# Mutating an antibody Fv against a Pseudonocardiaceae NifU-like domain protein

Target: MTIDHTALEGLRAGLEADDYSMEVTEAGDRLEIRISAGPDACADCLVPKDMMRSVLHSALGVPEEQIDINYPDETLEPGGR

Starting Fv: VH: EVQLVESGGGLIQPGGSLRLSCAASGITVSKVTMTWVRQAPGKGLEWVSVIYRTGSTYYADSVKGRFTISRDNSKNTLYLQMSSLRAEDTAVYYCARAIFSALVPVWGQGTTVTVSS VL: DIQLTQSPSFLSASVGDRVTITCRASQGILFQLAWYQQKPGKAPNLLIYAASVLDSGVPSRFSGSGSGTEFTLTISSLQPEDFATYYCQQYYDVPMTFGQGTKLEIK

Predicted starting complex, target first:
């Protein structure tokens, strides 16, 4: 897929202001998002995943059902959402 | 649930000083970006000051050198120390929590400062 | 600083009307624009963020669109509780800035 890297960098910058980093991997028509907490990350500053999918969908145009999000300190099944 | 409650507003003469307080619950003020926004009577919203989780502070040009934003982590409270007050500082002052550096999803109800001789 | 200019500054409309409020930024801000509703004597409430994403609990008659420098807020069928002042706000760069507001009154 082709995604808008300018929009992605805008979202990454907002997360970095709260000491989170975002790693993006394109896998076919799926988008895999891994968010990692830095040492000073704001514990309550991440929105729920469904809201984050809405933001990513609005910013990048990728359907929400094709977005996989991994938040910090989560244990996820392989291929999970 | 995040709640922000401002207090400390009142009537003050030009040149006076006043400290506003914002008691927070549902968030830890030292771990988030906190901001003050004011609204003069019948006017729009004006950003005043921000404190980032790192402790870095910034001010609107209209208040630089006169206002100081701070926080007391043991009381989970944000402050705005105002000095050398002018008539144009008359406004409702809102405490707010920001995310993504400046999006403001949570506002207090405001406290009114009136600067009048 | 990034200036936001709303138009119109004042709007008179009837219940059931469709209204559109615009916000123009002095430079590109991507999608990082929010809309707030404020009623007299109350704090602003967030309506829309990321230009088009409705905050939780906001009625579906509200919608937002735009990117870059031009943004719109649309209310598809005005209700009595929608008469208020509306502000756009950019959160792209520091300092945050607001539009001057649009007061929506009953015709």
């Amino acid at each position: 897929m082709t995604i808008d890297h300018t929009a992605l960098e805008g979202l990454r910058a907002g997360l970095e202001a709260d000491d989170y980093s975002m790693e993006v991997t394109e896998a076919g028509d799926r988008l895999e998002i891994r968010i990692s907490a830095g040492p000073d990350a704001c514990a309550d500053c991440l929105v729920p995943k469904d809201m984050m999918r809405s933001v990513l969908h609005s910013a990048l145009g990728v359907p929400e059902e094709q977005i996989d999000i991994n938040y910090p300190d989560e244990t996820l099944e392989p291929g999970g959402r | 649930e995040v709640q922000l409650v401002e207090s400390g507003g009142g009537l003050i003469q030009p040149g006076g000083s006043l400290r506003l307080s914002c008691a927070a619950s549902g968030i830890t003020v030292s771990k988030v970006t906190m901001t003050w926004v004011r609204q003069a009577p019948g006017k729009g919203l004006e950003w005043v000051s921000v404190i980032y989780r790192t402790g870095s502070t910034y001010y609107a040009d209209s208040v630089k050198g006169r206002f100081t934003i701070s926080r007391d982590n043991s009381k989970n409270t944000l402050y705005l120390q105002m000095s050398s007050l002018r008539a144009e500082d008359t406004a409702v002052y809102y405490c707010a929590r920001a995310i993504f550096s400046a999006l403001v999803p949570v506002w207090g109800q405001g406290t009114t400062v009136t600067v009048s001789s | 600083d990034i200036q936001l200019t709303q138009s119109p500054s004042f709007l008179s409309a009837s219940v059931g009307d469709r209204v559109t409020i615009t916000c123009r930024a002095s430079q590109g801000i991507l999608f990082q624009l929010a809309w707030y509703q404020q009623k007299p004597g109350k704090a602003p409430n967030l309506l829309i963020y990321a230009a088009s994403v409705l905050d939780s609990g906001v009625p579906s008659r509200f919608s937002g669109s735009g990117s870059g420098t031009e943004f719109t807020l649309t209310i598809s069928s005005l209700q009595p509780e929608d008469f208020a002042t509306y502000y756009c706000q950019q959160y792209y760069d520091v300092p945050m800035t607001f539009g001057q507001g649009t007061k929506l009154e009953i015709k």

The site on this NifU-like protein is mostly helical. It combines hydrophobic residues (Leu11, Leu15, Val47, Met52, Val55) with acidic ones (Asp18, Asp19, Asp40, Asp44), plus Cys42 and Cys45.

Nothing here is measured; every structure and effect is predicted. Numbering runs sequentially along each chain. Binder residues are labelled heavy or light, and the rest are the target's. The reference is the best design so far.

## Round 1: heavy V29I + Y58D + S101L

Predicted effect on binding: favorable. The starting Fv has no reliable pose, but this variant does, and becomes the reference. Heavy Leu101 grazes Gly14 and Ala17, a small nonpolar patch that plausibly suits leucine. Heavy Ile29 and Asp58 make no consistent contact, though any of the three mutations could contribute.

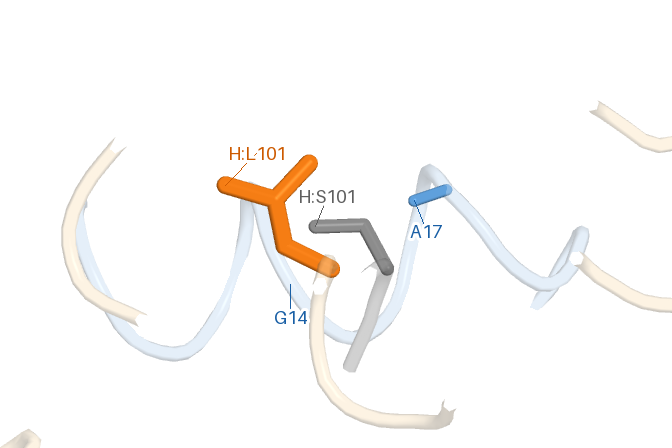
Heavy S101L beside Gly14 and Ala17, with the old side chain gray, the new one orange and target residues blue. Each close-up shows one of several predicted models, with close polar atoms joined by dashes; only those that persist from model to model count as bonds in the text.

## Round 2: heavy I99R + light F31L

When these mutations enter the reference, predicted binding is greatly weakened. Heavy Ile99 originally brushes Asp18, Cys45 and Val47, while light Phe31 rests against Ala7 and Ala59. No credible pose survives. Either a charge near nonpolar surface or the missing ring could be responsible.

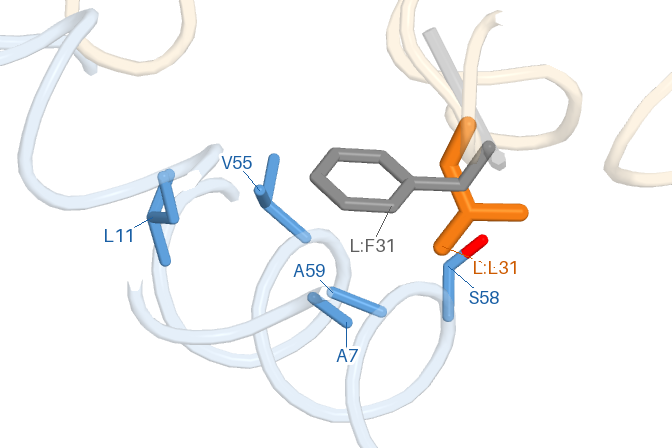
Light F31L overlaid on the reference pose, with Ala7, Leu11 and Ala59.

## Round 3: heavy R97L + F100T

Compared with the reference, this pair produces looser predicted binding. Heavy position 97 leaves Cys45, and heavy position 100 trades packing against Leu15, Val47 and Met52 for a hydrogen bond and contact with Asp18. The Fv shifts, gaining heavy-chain contacts but losing light-chain ones to Thr6, Ala7 and Ser58. The gains apparently cannot repay those losses.

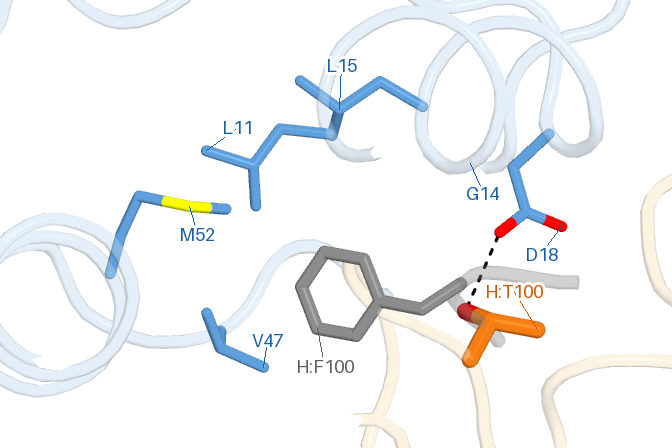
Heavy F100T with Leu15, Asp18, Val47 and Met52.

## Round 4: heavy R53A + A98K + I99L

The computed effect is unfavorable, and the pose becomes uncertain. Alanine cannot reproduce heavy Arg53's salt bridge to Asp19 or its hydrogen bond to the Ala17 backbone. However, heavy Ala98 and Ile99, both skimming Asp18, also change, so the cause is not isolated.

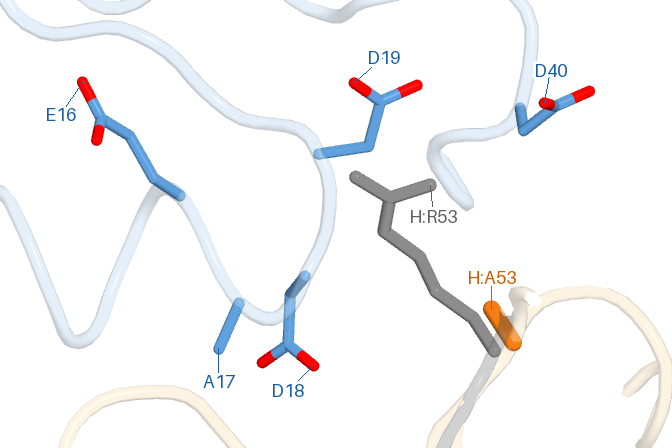
Heavy R53A overlaid on the reference pose, with Ala17 and Asp19.

## Round 5: heavy A98K

With this mutation alone, modelled binding weakens sharply. Heavy Ala98 only just reaches Asp18. Lysine might look like a salt-bridge partner for it, yet the Fv no longer docks reliably, perhaps because a long side chain disturbs the base of CDR-H3.

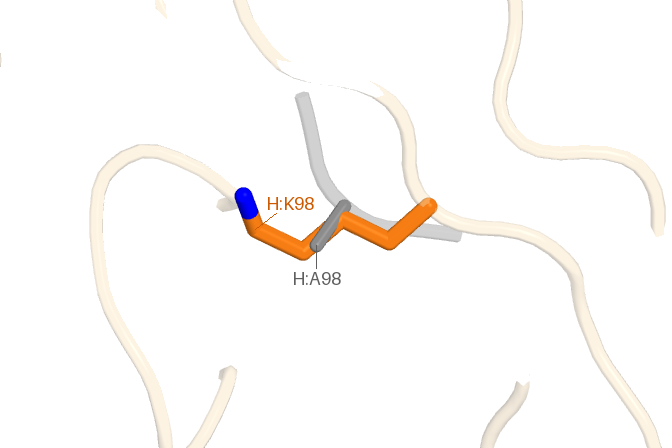
Heavy A98K, with no target residue close enough to draw.

## Round 6: heavy A98G

Glycine gives much looser predicted binding than the reference, with no settled pose. The faint Asp18 contact hardly explains that. Since both lengthening and removing this side chain hurt, alanine may be supporting the loop's shape.

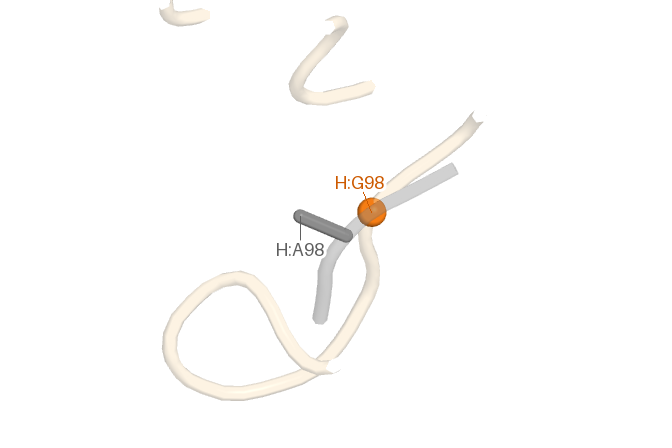
Heavy A98G, with no target residue in drawing range.

## Round 7: light A50L

The prediction is strongly unfavorable. Light Ala50 sits against Val55 while its backbone hydrogen-bonds to Ser58. Such a close approach probably leaves no room for leucine, and the variant finds no dependable pose.

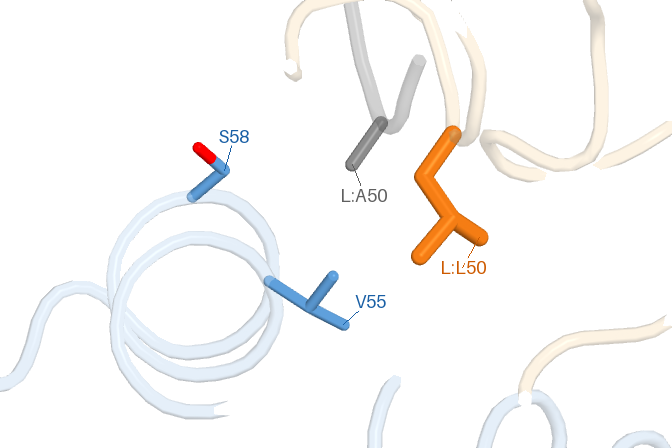
Light A50L with Val55 and Ser58.

## Round 8: heavy R53K + L101E

Introducing this pair weakens computed binding severely and leaves the pose unresolved. Lysine keeps heavy Arg53's charge but lacks its branched hydrogen-bond donors for Ala17 and Asp19. Meanwhile, heavy Glu101 brings an acid to the Gly14 and Ala17 patch, near target aspartates. Either could hurt.

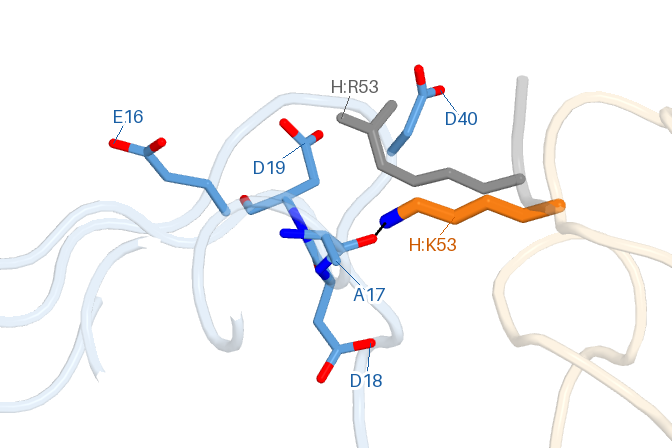
Heavy R53K with Glu16, Ala17 and Asp19.

## Round 9: heavy F100L + heavy L101S + light Q32R

Against the reference, these produce far looser predicted binding, without a convincing pose. They remove the ring contacting Leu15, Val47 and Met52, undo round 1's leucine, and put a long cation where light Gln32 grazes Gly10. Lost hydrophobic coverage is a plausible, unisolated cause.

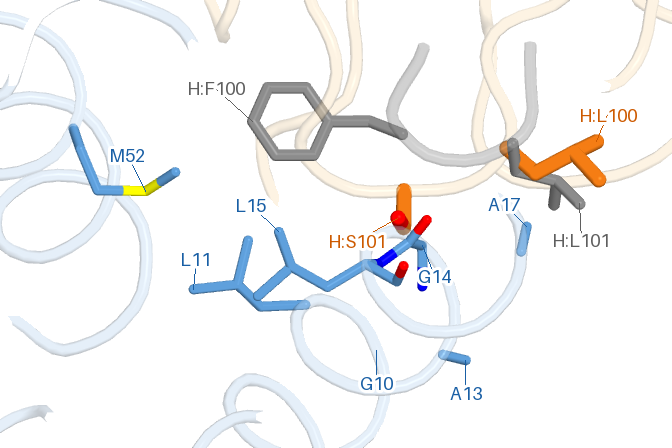
Heavy F100L + L101S overlaid on the reference pose, with Gly14, Leu15, Ala17 and Met52.

## Round 10: heavy T33K + R97W + A98Y

Expected effect on binding: unfavorable. Heavy Lys33 turns a glancing Asp18 contact into a salt bridge, and in the shifted pose heavy Arg53 pairs with Asp40. But heavy Trp97 only brushes Cys45, heavy Tyr98 makes no lasting contact, and heavy Phe100 leaves Val47 and Met52. As in round 3, polar gains seem a poor trade for packing.

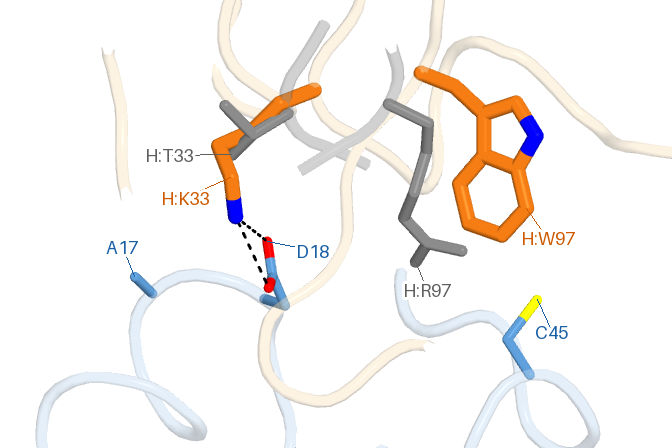
Heavy T33K + R97W with Ala17, Asp18 and Cys45.

## Round 11: heavy A98G + light F31Y

When these are introduced, predicted binding drops steeply and no clear pose remains. Tyrosine adds a hydroxyl to the ring lying against Ala7 and Ala59. Because heavy A98G is already very damaging alone, this says little about tyrosine.

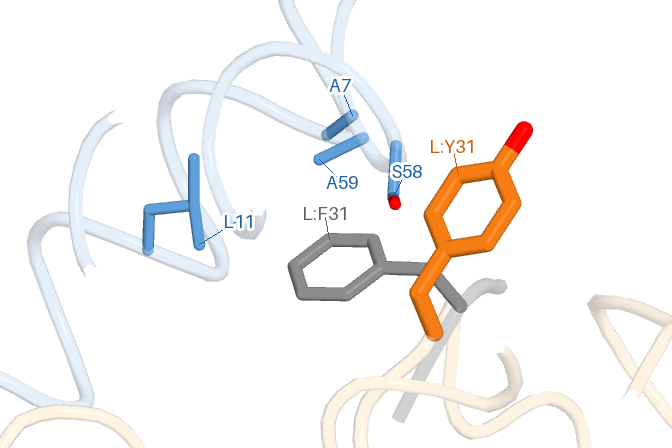
Light F31Y with Ala7, Leu11, Ser58 and Ala59.

## Round 12: heavy I27F

This mutation produces much tighter predicted binding and joins the reference. Heavy Ile27 has no persistent contact, and phenylalanine merely grazes Asp44. The benefit looks indirect: heavy Val32 now meets Cys45, heavy Leu101 settles against Ala17, and heavy Phe100 gains a backbone hydrogen bond to Asp18. The ring may reposition CDR-H1 and neighboring CDR-H3.

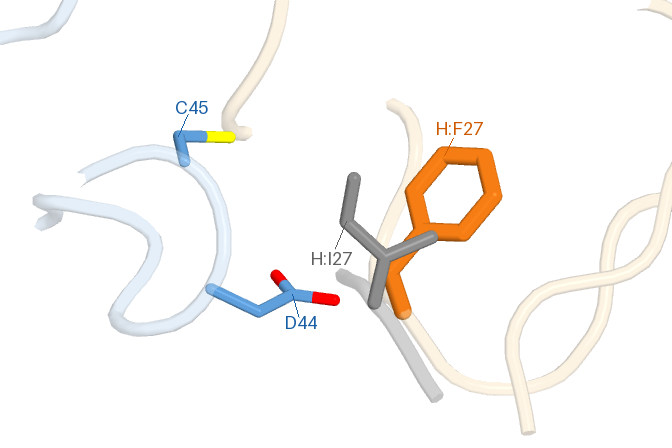
Heavy I27F with Asp44 and Cys45.

## Round 13: heavy P105D

The modelled effect is favorable, so the mutation is kept. Neither side chain steadily touches the target, and packing is actually lost between heavy Arg53 and Asp18, and between light Tyr49 and Met51. The contacts do not explain this gain.

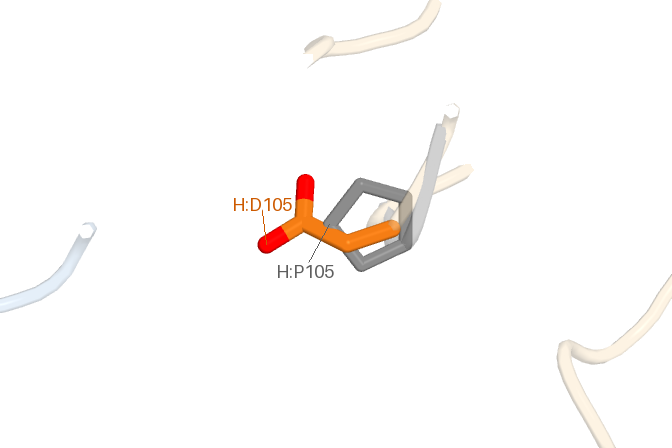
Heavy P105D, with no target residue near enough to show.

## Round 14: light V53Y + L54F

Adding these to the reference greatly weakens predicted binding. Light Val53 lies against Ser54 and Val55; tyrosine keeps Ser54 but exchanges Val55 for Met51. Light position 54 loses its slight Met51 contact, and light Tyr49 comes off Val47. The extra bulk may spoil a close fit.

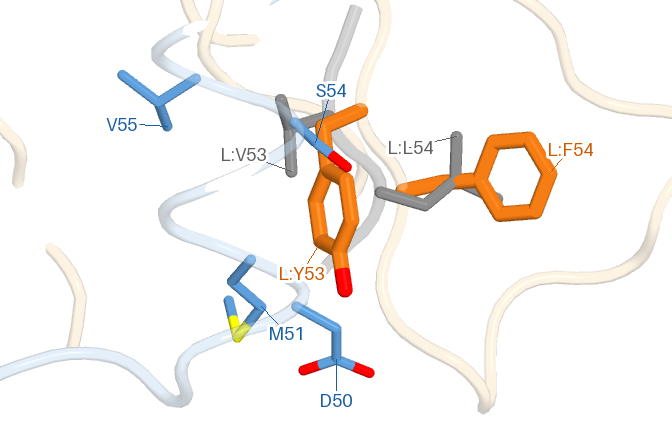
Light V53Y + L54F with Met51, Ser54 and Val55.

## Round 15: heavy R53Y

Relative to the reference, computed binding is far looser. Heavy Arg53 hydrogen-bonds to the Glu16 and Ala17 backbone and leans on Asp19. With tyrosine there is no trustworthy pose, suggesting that this acidic stretch needs arginine's donors, charge or reach.

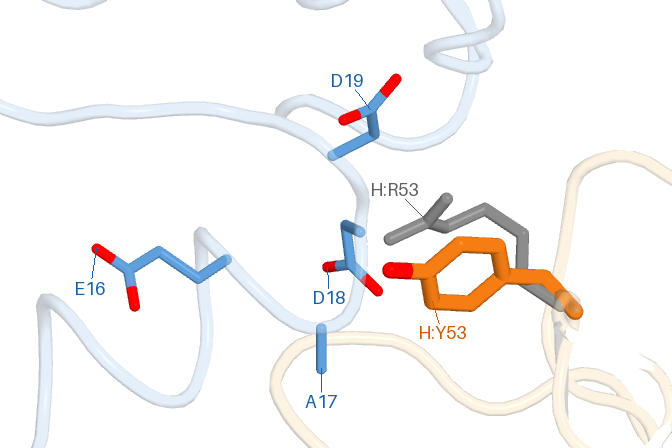
Heavy R53Y overlaid on the reference pose, with Glu16, Ala17 and Asp19.

## Round 16: heavy F27I + T54D

Predicted effect: favorable, and both mutations are kept. Heavy position 27 returns to isoleucine, brushing Asp44 where phenylalanine by now brushes Cys42. Heavy position 54 has no stable contact before or after. Given round 12, the aspartate may be responsible, but it is never tested alone and the contacts offer no explanation.

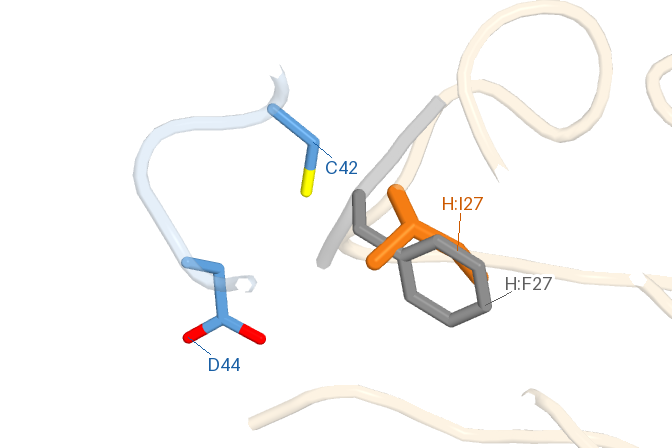
Heavy F27I with Cys42 and Asp44.

## The resulting design

Round 16 gives the best design, predicted to bind far better than the start, with a confidently modelled interface. It carries heavy V29I + T54D + Y58D + S101L + P105D and an unchanged light chain.

Final Fv: VH: EVQLVESGGGLIQPGGSLRLSCAASGITISKVTMTWVRQAPGKGLEWVSVIYRDGSTDYADSVKGRFTISRDNSKNTLYLQMSSLRAEDTAVYYCARAIFLALVDVWGQGTTVTVSS VL: DIQLTQSPSFLSASVGDRVTITCRASQGILFQLAWYQQKPGKAPNLLIYAASVLDSGVPSRFSGSGSGTEFTLTISSLQPEDFATYYCQQYYDVPMTFGQGTKLEIK

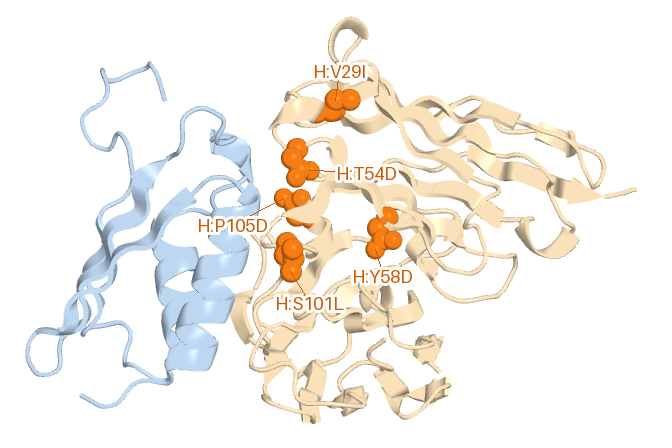
The final complex, with the target pale blue, the binder pale orange and side chains differing from the start as orange spheres.

## What this target wants

The predictions favor a hydrophobic center, with the heavy Phe100 ring against Leu11, Gly14, Leu15, Val47 and Met52. Aliphatic residues flank it: heavy Leu101 at Ala17, and heavy Val32 and Ile99 at Cys45. Long basic side chains suit the acidic rim, with heavy Arg53 along Glu16 to Asp19, heavy Arg97 salt-bridging Asp44, and heavy Lys31 against Asp40.

Light Phe31 covers Ala7, Leu11 and Ala59, light Leu30 meets Thr6, and light Tyr49 spans Val47 and Val55. Compact side chains are favored at light Ala50 and Val53.

The predictions argue against replacing heavy Ala98 or Arg53, adding bulk to CDR-L2, or trading central packing for polar contacts. Positions with little direct contact, such as heavy 27 and 105, are still worth exploring.